Q: What are the two sequences?

A: The target, a DUF1798 domain-containing protein from Staphylococcus: MTERPFQQLLADISEVESRYIAAREGQQYDFNNDIVPFVGQIDAHLTQTEQATQQFIAQRERIETLLKTLSVSCHDARTSKKQFYDQLKTIKHDIMTIMQ

The starting nanobody, numbered sequentially along its chain: QVQLQESGGGLVQAGGSLRLSCAASGTISSLALMGWYRQAPGKERELVASILGERITNYADSVKGRFTISRDNAKNTVYLQMNSLKPEDTAVYYCAVNENFIVSPSSSNYYWGQGTQVTVSS

Predicted complex (target, then binder):
Amino acid sequence: MTERPFQQLLADISEVESRYIAAREGQQYDFNNDIVPFVGQIDAHLTQTEQATQQFIAQRERIETLLKTLSVSCHDARTSKKQFYDQLKTIKHDIMTIMQ
Amino acid sequence: QVQLQESGGGLVQAGGSLRLSCAASGTISSLALMGWYRQAPGKERELVASILGERITNYADSVKGRFTISRDNAKNTVYLQMNSLKPEDTAVYYCAVNENFIVSPSSSNYYWGQGTQVTVSS
């Protein structure tokens, strides 16, 4: 069994953070060409983790819930910085726990 | 399976307002892409407004500033507030949901309501 689906989620988290930083600096994202396709890509990557672990079901469910939320909210400069980074930290920790 | 039920259509004079509602049955992700489309006689169905999550919205240019889409995830319901209505807004309005985040409404991944008639008279 490989940990590749969770490695992809780490890359996704980096992109989510990059998009949030840019949004707070004034970057505007196109709904149809930027936001919707990105959210769909994240959702597809999360689906690939459904079969990857039976031992960490609660962590996977938390990762799924939070990363789906962040994949949308990272495009909105009004998203709370504290809440965004607290949630990002949580999913990073959960992914690293699964991949050990 | 998702079933959608629109309500709130009707006849209104130009300059008036209507609020459309679309209730979804079944389980829908709180992050599903939801929207309103409309079709006038002899025309193709066109996007009116879309919403992703609670605050990321998209509008057709013809309705910007007059229409507002919103969503109540606790009720699985999306709304369209239509202000400053014009006769050219006359159409059947359809609610749509797409859980696979595909932009094209011709995809089999879209769920559609039956439509509600909006008629704007001068």

Q: Where does the nanobody sit?

A: On a mostly helical surface. The target offers hydrophobic Phe31, Ile35, Val36, Val39 and Val72, charged Asp43 and Lys68, and a loop bearing Asp76 and Arg78. Every structure and binding verdict here is computed, not measured.

Q: Binder Leu52, in CDR2, rests on target Phe31 and Val72. Does Leu52 to Phe weaken or strengthen binding?

A: It weakens predicted binding. The mutant has no reliable pose, so crowding by the ring is only a guess.

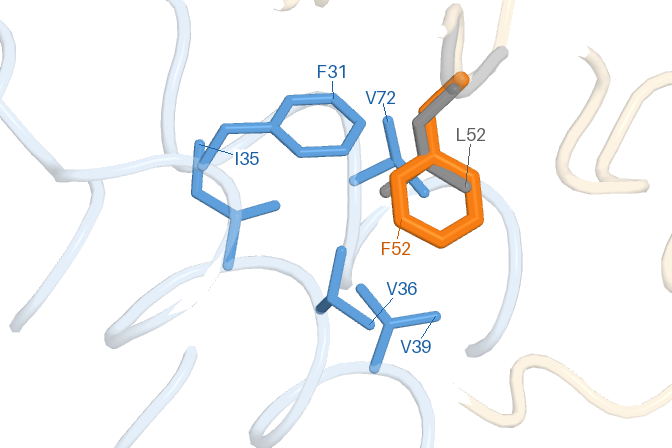
Leu52 to Phe beside target Phe31, Ile35, Val36, Val39 and Val72, with the old side chain gray, the new orange and the target blue. These views use one predicted model apiece and draw its polar contacts as dashes; only those that persist from model to model count as bonds in the text.

Q: Binder Glu99, in CDR3, makes no lasting target contact. Would Glu99 to Ile give a stronger or weaker binder?

A: Neither; predicted binding is comparable. Ile99 also stays clear, which may explain the tolerance, though binder Arg55 now leans on target Asp76 and Arg78.

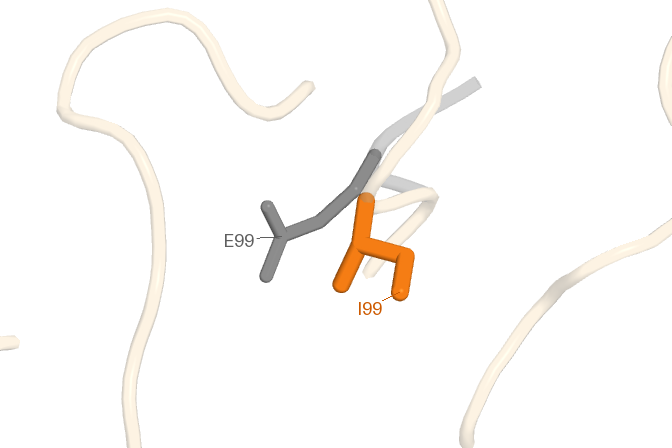
Glu99 to Ile, with the old binder overlaid on the new pose and no target residue nearby.

Q: Binder Asn58, in CDR2, touches target Phe31. Is Asn58 to Phe favourable?

A: It is predicted to be neutral. Phe58 touches the same ring, apparently to no added benefit. Binder Leu33 gains target Val36, while binder Ile56 loses target Ile35.

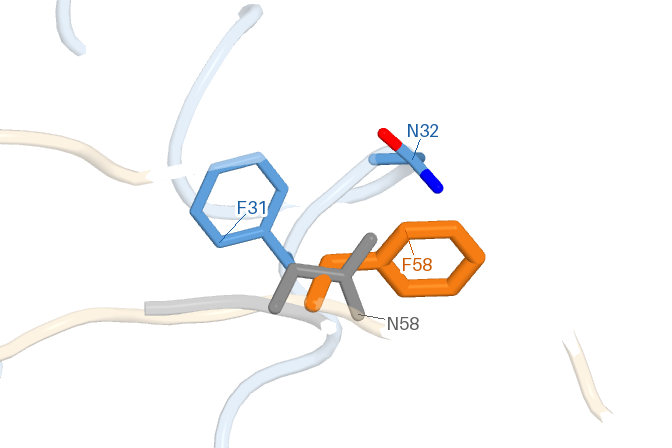
Asn58 to Phe beside target Phe31 and Asn32.

Q: Binder Ile56, in CDR2, nestles against target Phe31, Ile35 and Val72. Does Ile56 to Phe damage the interface?

A: Yes, predicted binding suffers. No dependable pose emerges; perhaps the ring is too large for this space.

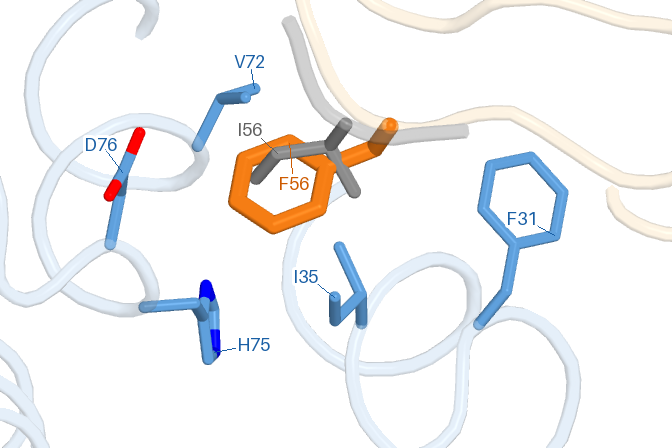
Ile56 to Phe amid target Phe31, Ile35, Val72, His75 and Asp76.

Q: Does Ile56 to Pro, at that same spot, leave binding intact?

A: No, it severely impairs modelled binding, and the pose is uncertain. Proline restricts the backbone and lacks an amide hydrogen, so it may distort CDR2.

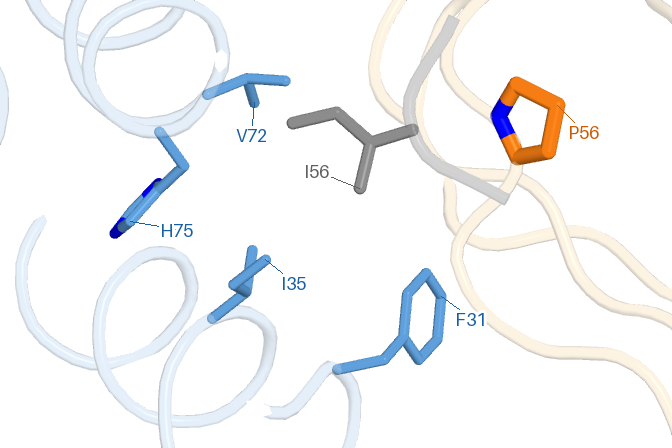
Ile56 to Pro, overlaid on the earlier pose, with target Phe31, Ile35, Val72 and His75.

Q: Binder Leu33, in CDR1, contacts target Phe31, while Ile102, in CDR3, has no steady partner. Do Leu33 to Ile and Ile102 to Leu together weaken or strengthen binding?

A: They strengthen predicted binding, and this mutant becomes the parent sequence. Ile33 meets target Val36 instead, and Leu102 still lacks a steady partner. Isoleucine's branching may fit better, but neither mutation can be credited alone.

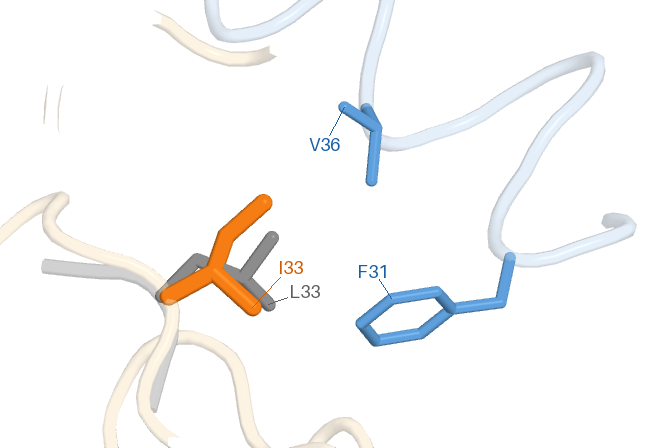
Leu33 to Ile beside target Phe31 and Val36.

Q: Binder Leu52 now touches target Phe31, Val39 and Val72, and binder Asn58 touches Phe31. Would Leu52 to Val with Asn58 to Asp bind more strongly or weakly?

A: Far more weakly, by prediction. Val52 retains only Phe31. Asp58 keeps that contact and hydrogen bonds to target Asn32. Valine's shorter reach, or a charge beside the hydrophobic patch, could be responsible.

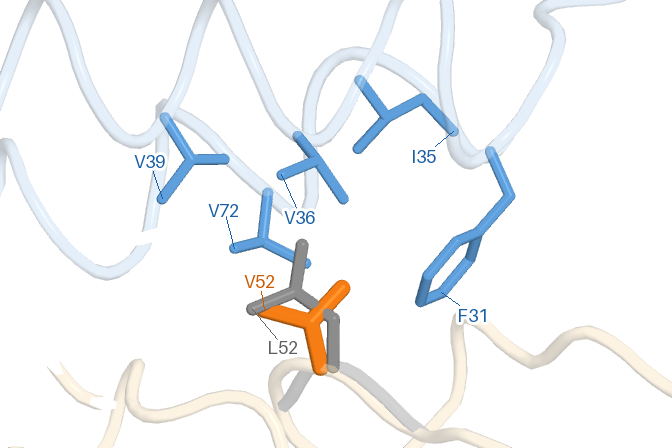
Leu52 to Val with target Phe31, Ile35, Val36, Val39 and Val72.

Q: Binder Ser29, in CDR1, grazes target Lys68. Binder Arg55, in CDR2, forms a salt bridge with target Asp76, near the like-charged Arg78. Is Ser29 to Asp with Arg55 to Lys favourable?

A: No, it is predicted to be very unfavourable. Asp29 still only grazes Lys68, and Lys55 merely brushes Asp76 and Arg78. The lost salt bridge is a plausible cause, though Asp29 may contribute.

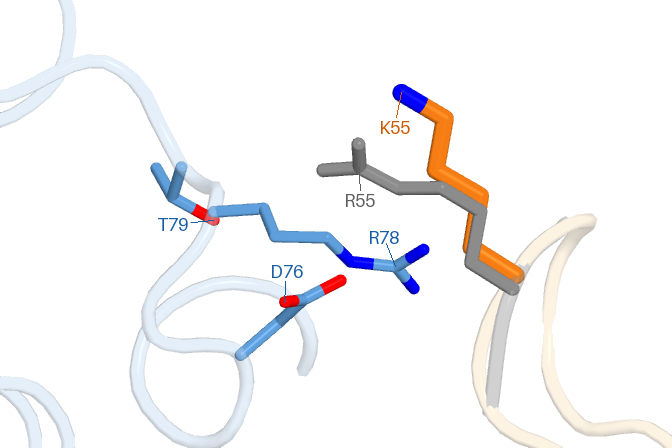
Arg55 to Lys beside target Asp76, Arg78 and Thr79.

Q: Binder Ser50, in CDR2, lies against target Phe31. Does Ser50 to Met damage the interface?

A: No, binding is expected to hold. Met50 keeps that contact, its flexible chain presumably adapting to the available room.

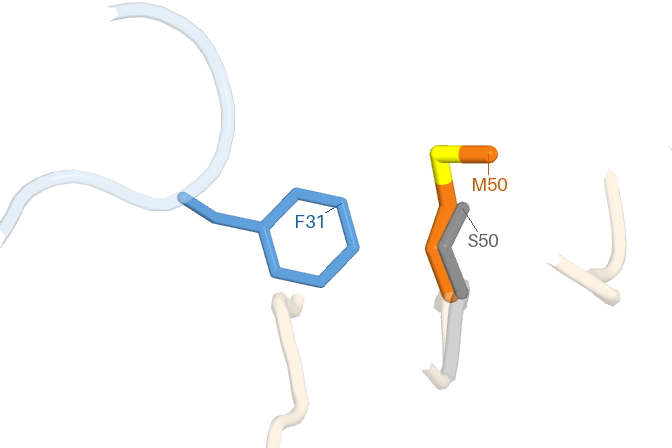
Ser50 to Met beside target Phe31.

Q: Binder Phe101, in CDR3, covers target Val39, Gly40 and Asp43. Does Phe101 to Trp leave binding intact?

A: No, it impairs predicted binding. Trp101 covers Val36, Val39 and Gly40 but leaves Asp43, and binder Leu102 reaches Gly40. The larger ring may shift the loop unhelpfully.

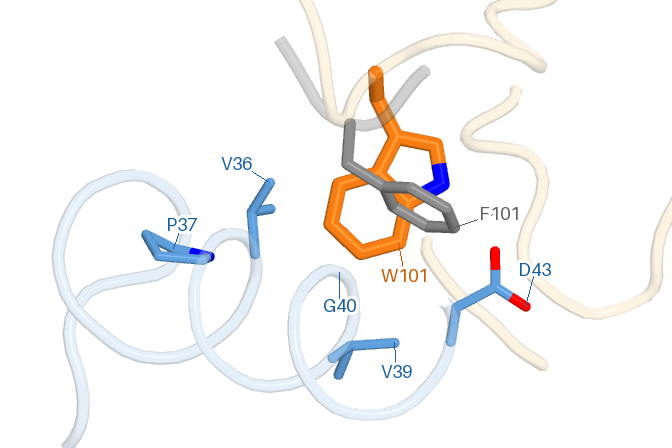
Phe101 to Trp with target Val36, Pro37, Val39, Gly40 and Asp43.

Q: Does Ile56 to Tyr, at the binder's contact with target Phe31, Ile35 and Val72, weaken or strengthen binding?

A: It greatly weakens modelled binding, leaving no trustworthy pose. As with phenylalanine, an aromatic ring seems to fit poorly.

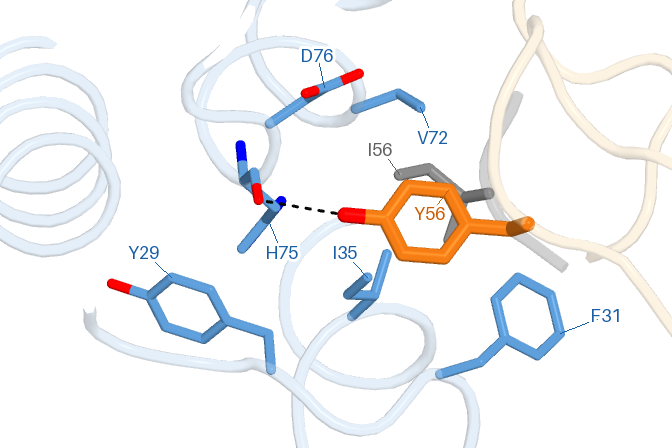
Ile56 to Tyr amid target Tyr29, Phe31, Ile35, Val72, His75 and Asp76.

Q: Would Leu52 to His, facing target Phe31, Val39 and Val72, make a stronger or weaker binder?

A: A much weaker one in the prediction, with its placement unresolved. A polar ring probably suits these greasy neighbours badly.

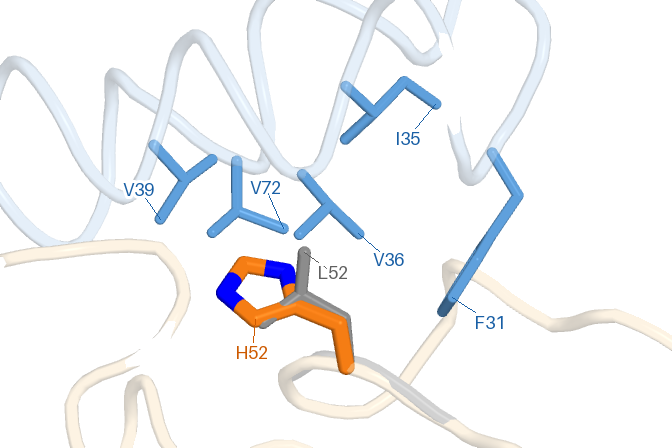
Leu52 to His, overlaid on the earlier pose, with target Phe31, Ile35, Val36, Val39 and Val72.

Q: Binder Ile56 meets target Phe31, Ile35 and Val72, and binder Phe101 meets Val39, Gly40 and Asp43. Is Ile56 to Thr with Phe101 to Asn favourable?

A: It is neutral in the model, so the parent sequence stays. Thr56 keeps Phe31 and Ile35, Asn101 just skims Asp43, and binder Arg55 leans on target Arg78. Threonine branches like isoleucine, which may help, but the contacts don't explain why losing so much packing costs nothing.

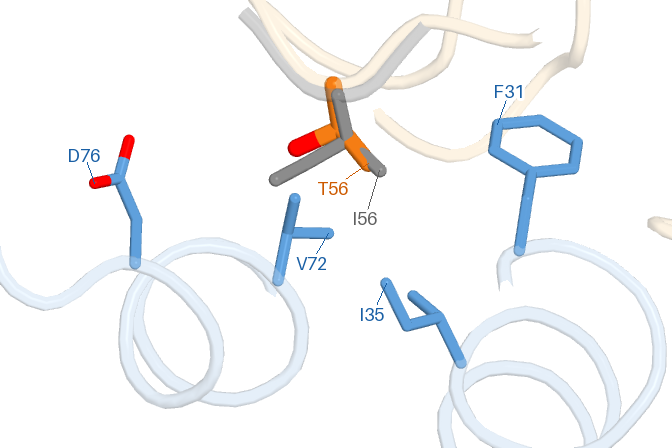
Ile56 to Thr with target Phe31, Ile35, Val72 and Asp76.

Q: Does Leu52 to Phe damage the current parent sequence's interface, where the leucine touches target Phe31, Val39 and Val72?

A: Yes, predicted binding suffers badly. Phe52 adds target Ile35 and Val36, and binder Ile56 reaches target His75, but binder Phe101 loses target Asp43. The ring may wedge the surfaces out of register despite touching more residues.

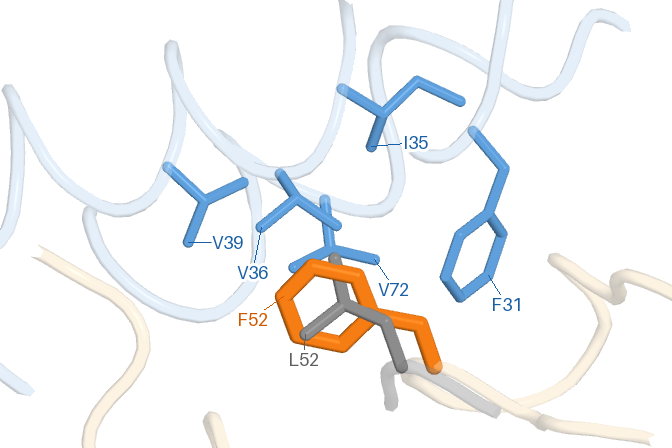
Leu52 to Phe among target Phe31, Ile35, Val36, Val39 and Val72.

Q: Does Ile56 to Arg with Phe101 to Trp leave binding intact? They replace the binder's contacts around target Ile35 and Gly40, respectively.

A: No, computed binding falls sharply, and no convincing pose appears. Trp101 is already unfavourable alone, and a long, charged Arg56 probably compounds the problem.

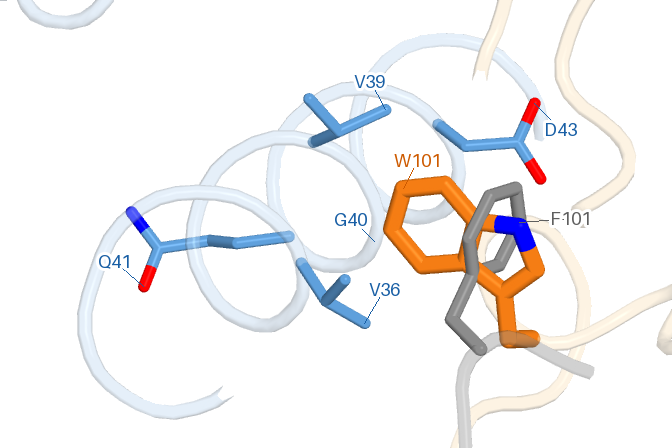
Phe101 to Trp, overlaid on the earlier pose, with target Val36, Val39, Gly40, Gln41 and Asp43.

Q: Binder Asn100, in CDR3, has no consistent target contact. Does Asn100 to Ser weaken or strengthen binding?

A: It greatly strengthens predicted binding, making this mutant the parent sequence. Ser100 has no steady contact either. Binder Arg55 settles against target Arg78 and binder Ile56 gains target His75 and Asp76, while binder Phe101 leaves target Asp43. The effect looks indirect, perhaps through a reshaped CDR3 that reseats the nanobody.

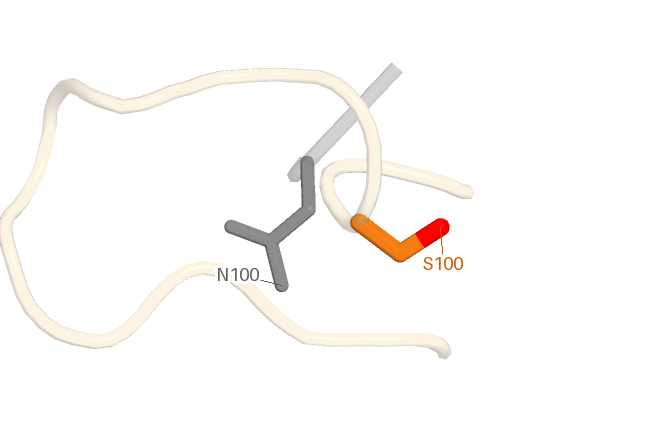
Asn100 to Ser, with no target residue close enough to draw.

Q: Would Ser50 to Tyr, at the binder position against target Phe31, give a stronger or weaker binder?

A: The prediction is far weaker. Tyr50 still touches Phe31, so contacts alone don't explain it. A rigid ring may not fit where flexible methionine can.

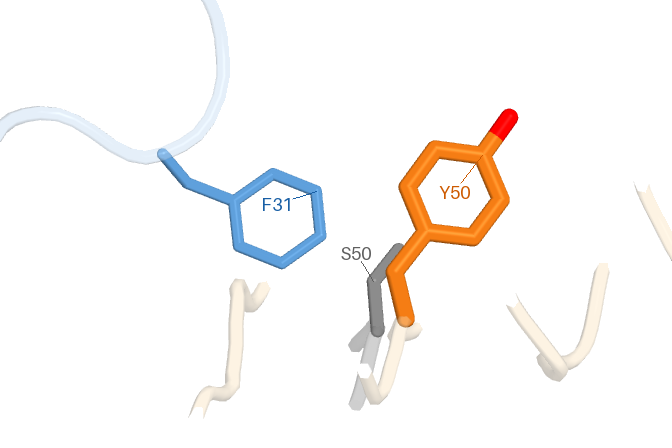
Ser50 to Tyr beside target Phe31.

Q: Binder Leu31, in CDR1, rests on target Val39 and Lys68. Is Leu31 to Arg favourable?

A: No, it is strongly unfavourable for modelled binding. Arg31 keeps Lys68 and forms a salt bridge with target Asp43, but leaves Val39. Binder Leu102 loses Asp43, and binder Val103 loses both its backbone hydrogen bond to Asp43 and its contact with target Ala44. Arginine seems to displace CDR3 from its partner.

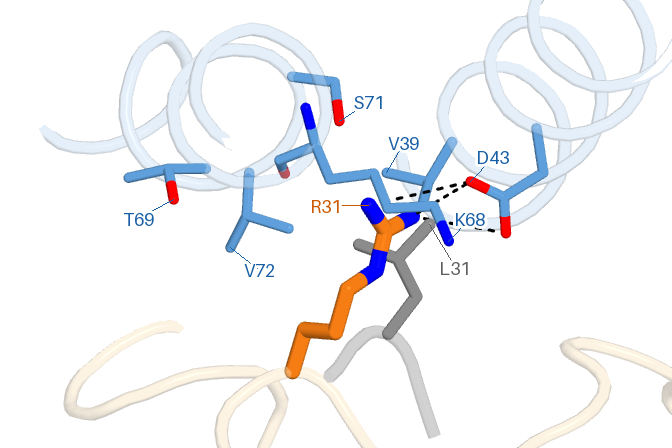
Leu31 to Arg with target Val39, Asp43, Lys68, Thr69, Ser71 and Val72.

Q: Binder Ile33 touches target Phe31 and Val36, and binder Ser104, in CDR3, makes a backbone hydrogen bond to target Asp43. Does Ile33 to Leu with Ser104 to Thr damage the interface?

A: Yes, predicted binding suffers heavily. Leu33 keeps only Phe31, and Thr104 loses the hydrogen bond. Binder Phe101 gains target Asp43 and binder Val103 gains Val36, but binder Leu31 loses Val39 and binder Ile56 loses His75 and Asp76. Either mutation could be behind this shift.

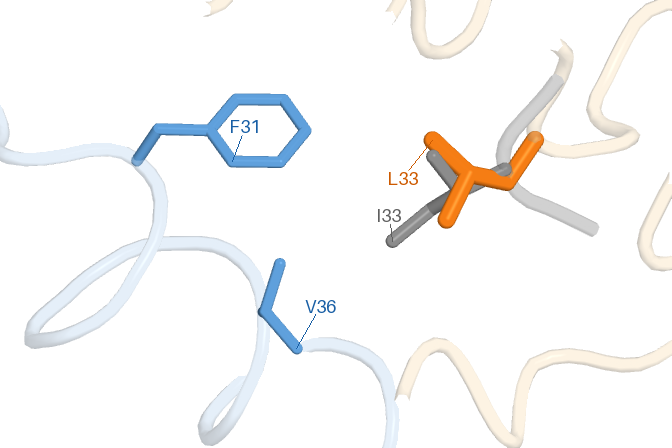
Ile33 to Leu beside target Phe31 and Val36.

Q: Which design comes out best overall?

A: The one carrying Leu33 to Ile, Asn100 to Ser and Ile102 to Leu. It has a confidently modelled interface and is predicted to bind far better than the start: QVQLQESGGGLVQAGGSLRLSCAASGTISSLAIMGWYRQAPGKERELVASILGERITNYADSVKGRFTISRDNAKNTVYLQMNSLKPEDTAVYYCAVNESFLVSPSSSNYYWGQGTQVTVSS

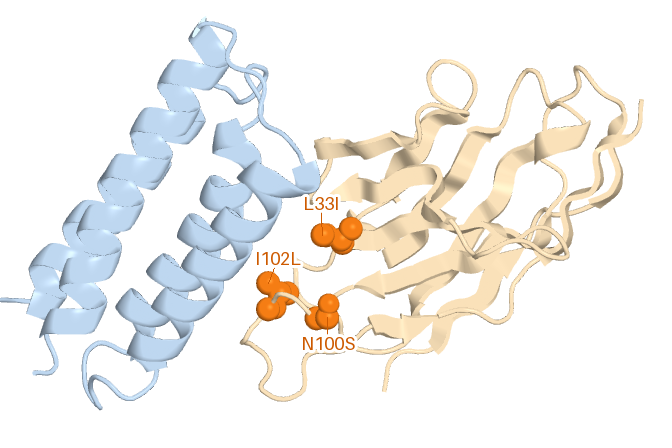
The final complex, with the target pale blue, the binder pale orange and the changed side chains as orange spheres.

Q: What does this target want from a binder?

A: The predictions favour medium-sized aliphatic side chains on the hydrophobic patch around target Phe31, Val36, Val39 and Val72: binder Leu31, Ile33, Leu52 and Ile56. Binder position 50 accepts serine or methionine, and 58 accepts asparagine or phenylalanine. Phe101 covers the surface around target Gly40, although asparagine there is tolerated alongside Thr56.

They also favour keeping the polar anchors: binder Arg55 paired with target Asp76, and the backbone of binder Val103 and Ser104 hydrogen bonded to target Asp43. Serine is preferred to asparagine at binder position 100, apparently for the loop's shape.

They disfavour aromatic rings at binder positions 50, 52 and 56, proline at 56, tryptophan at 101, and an arginine at 31 that competes with CDR3 for target Asp43.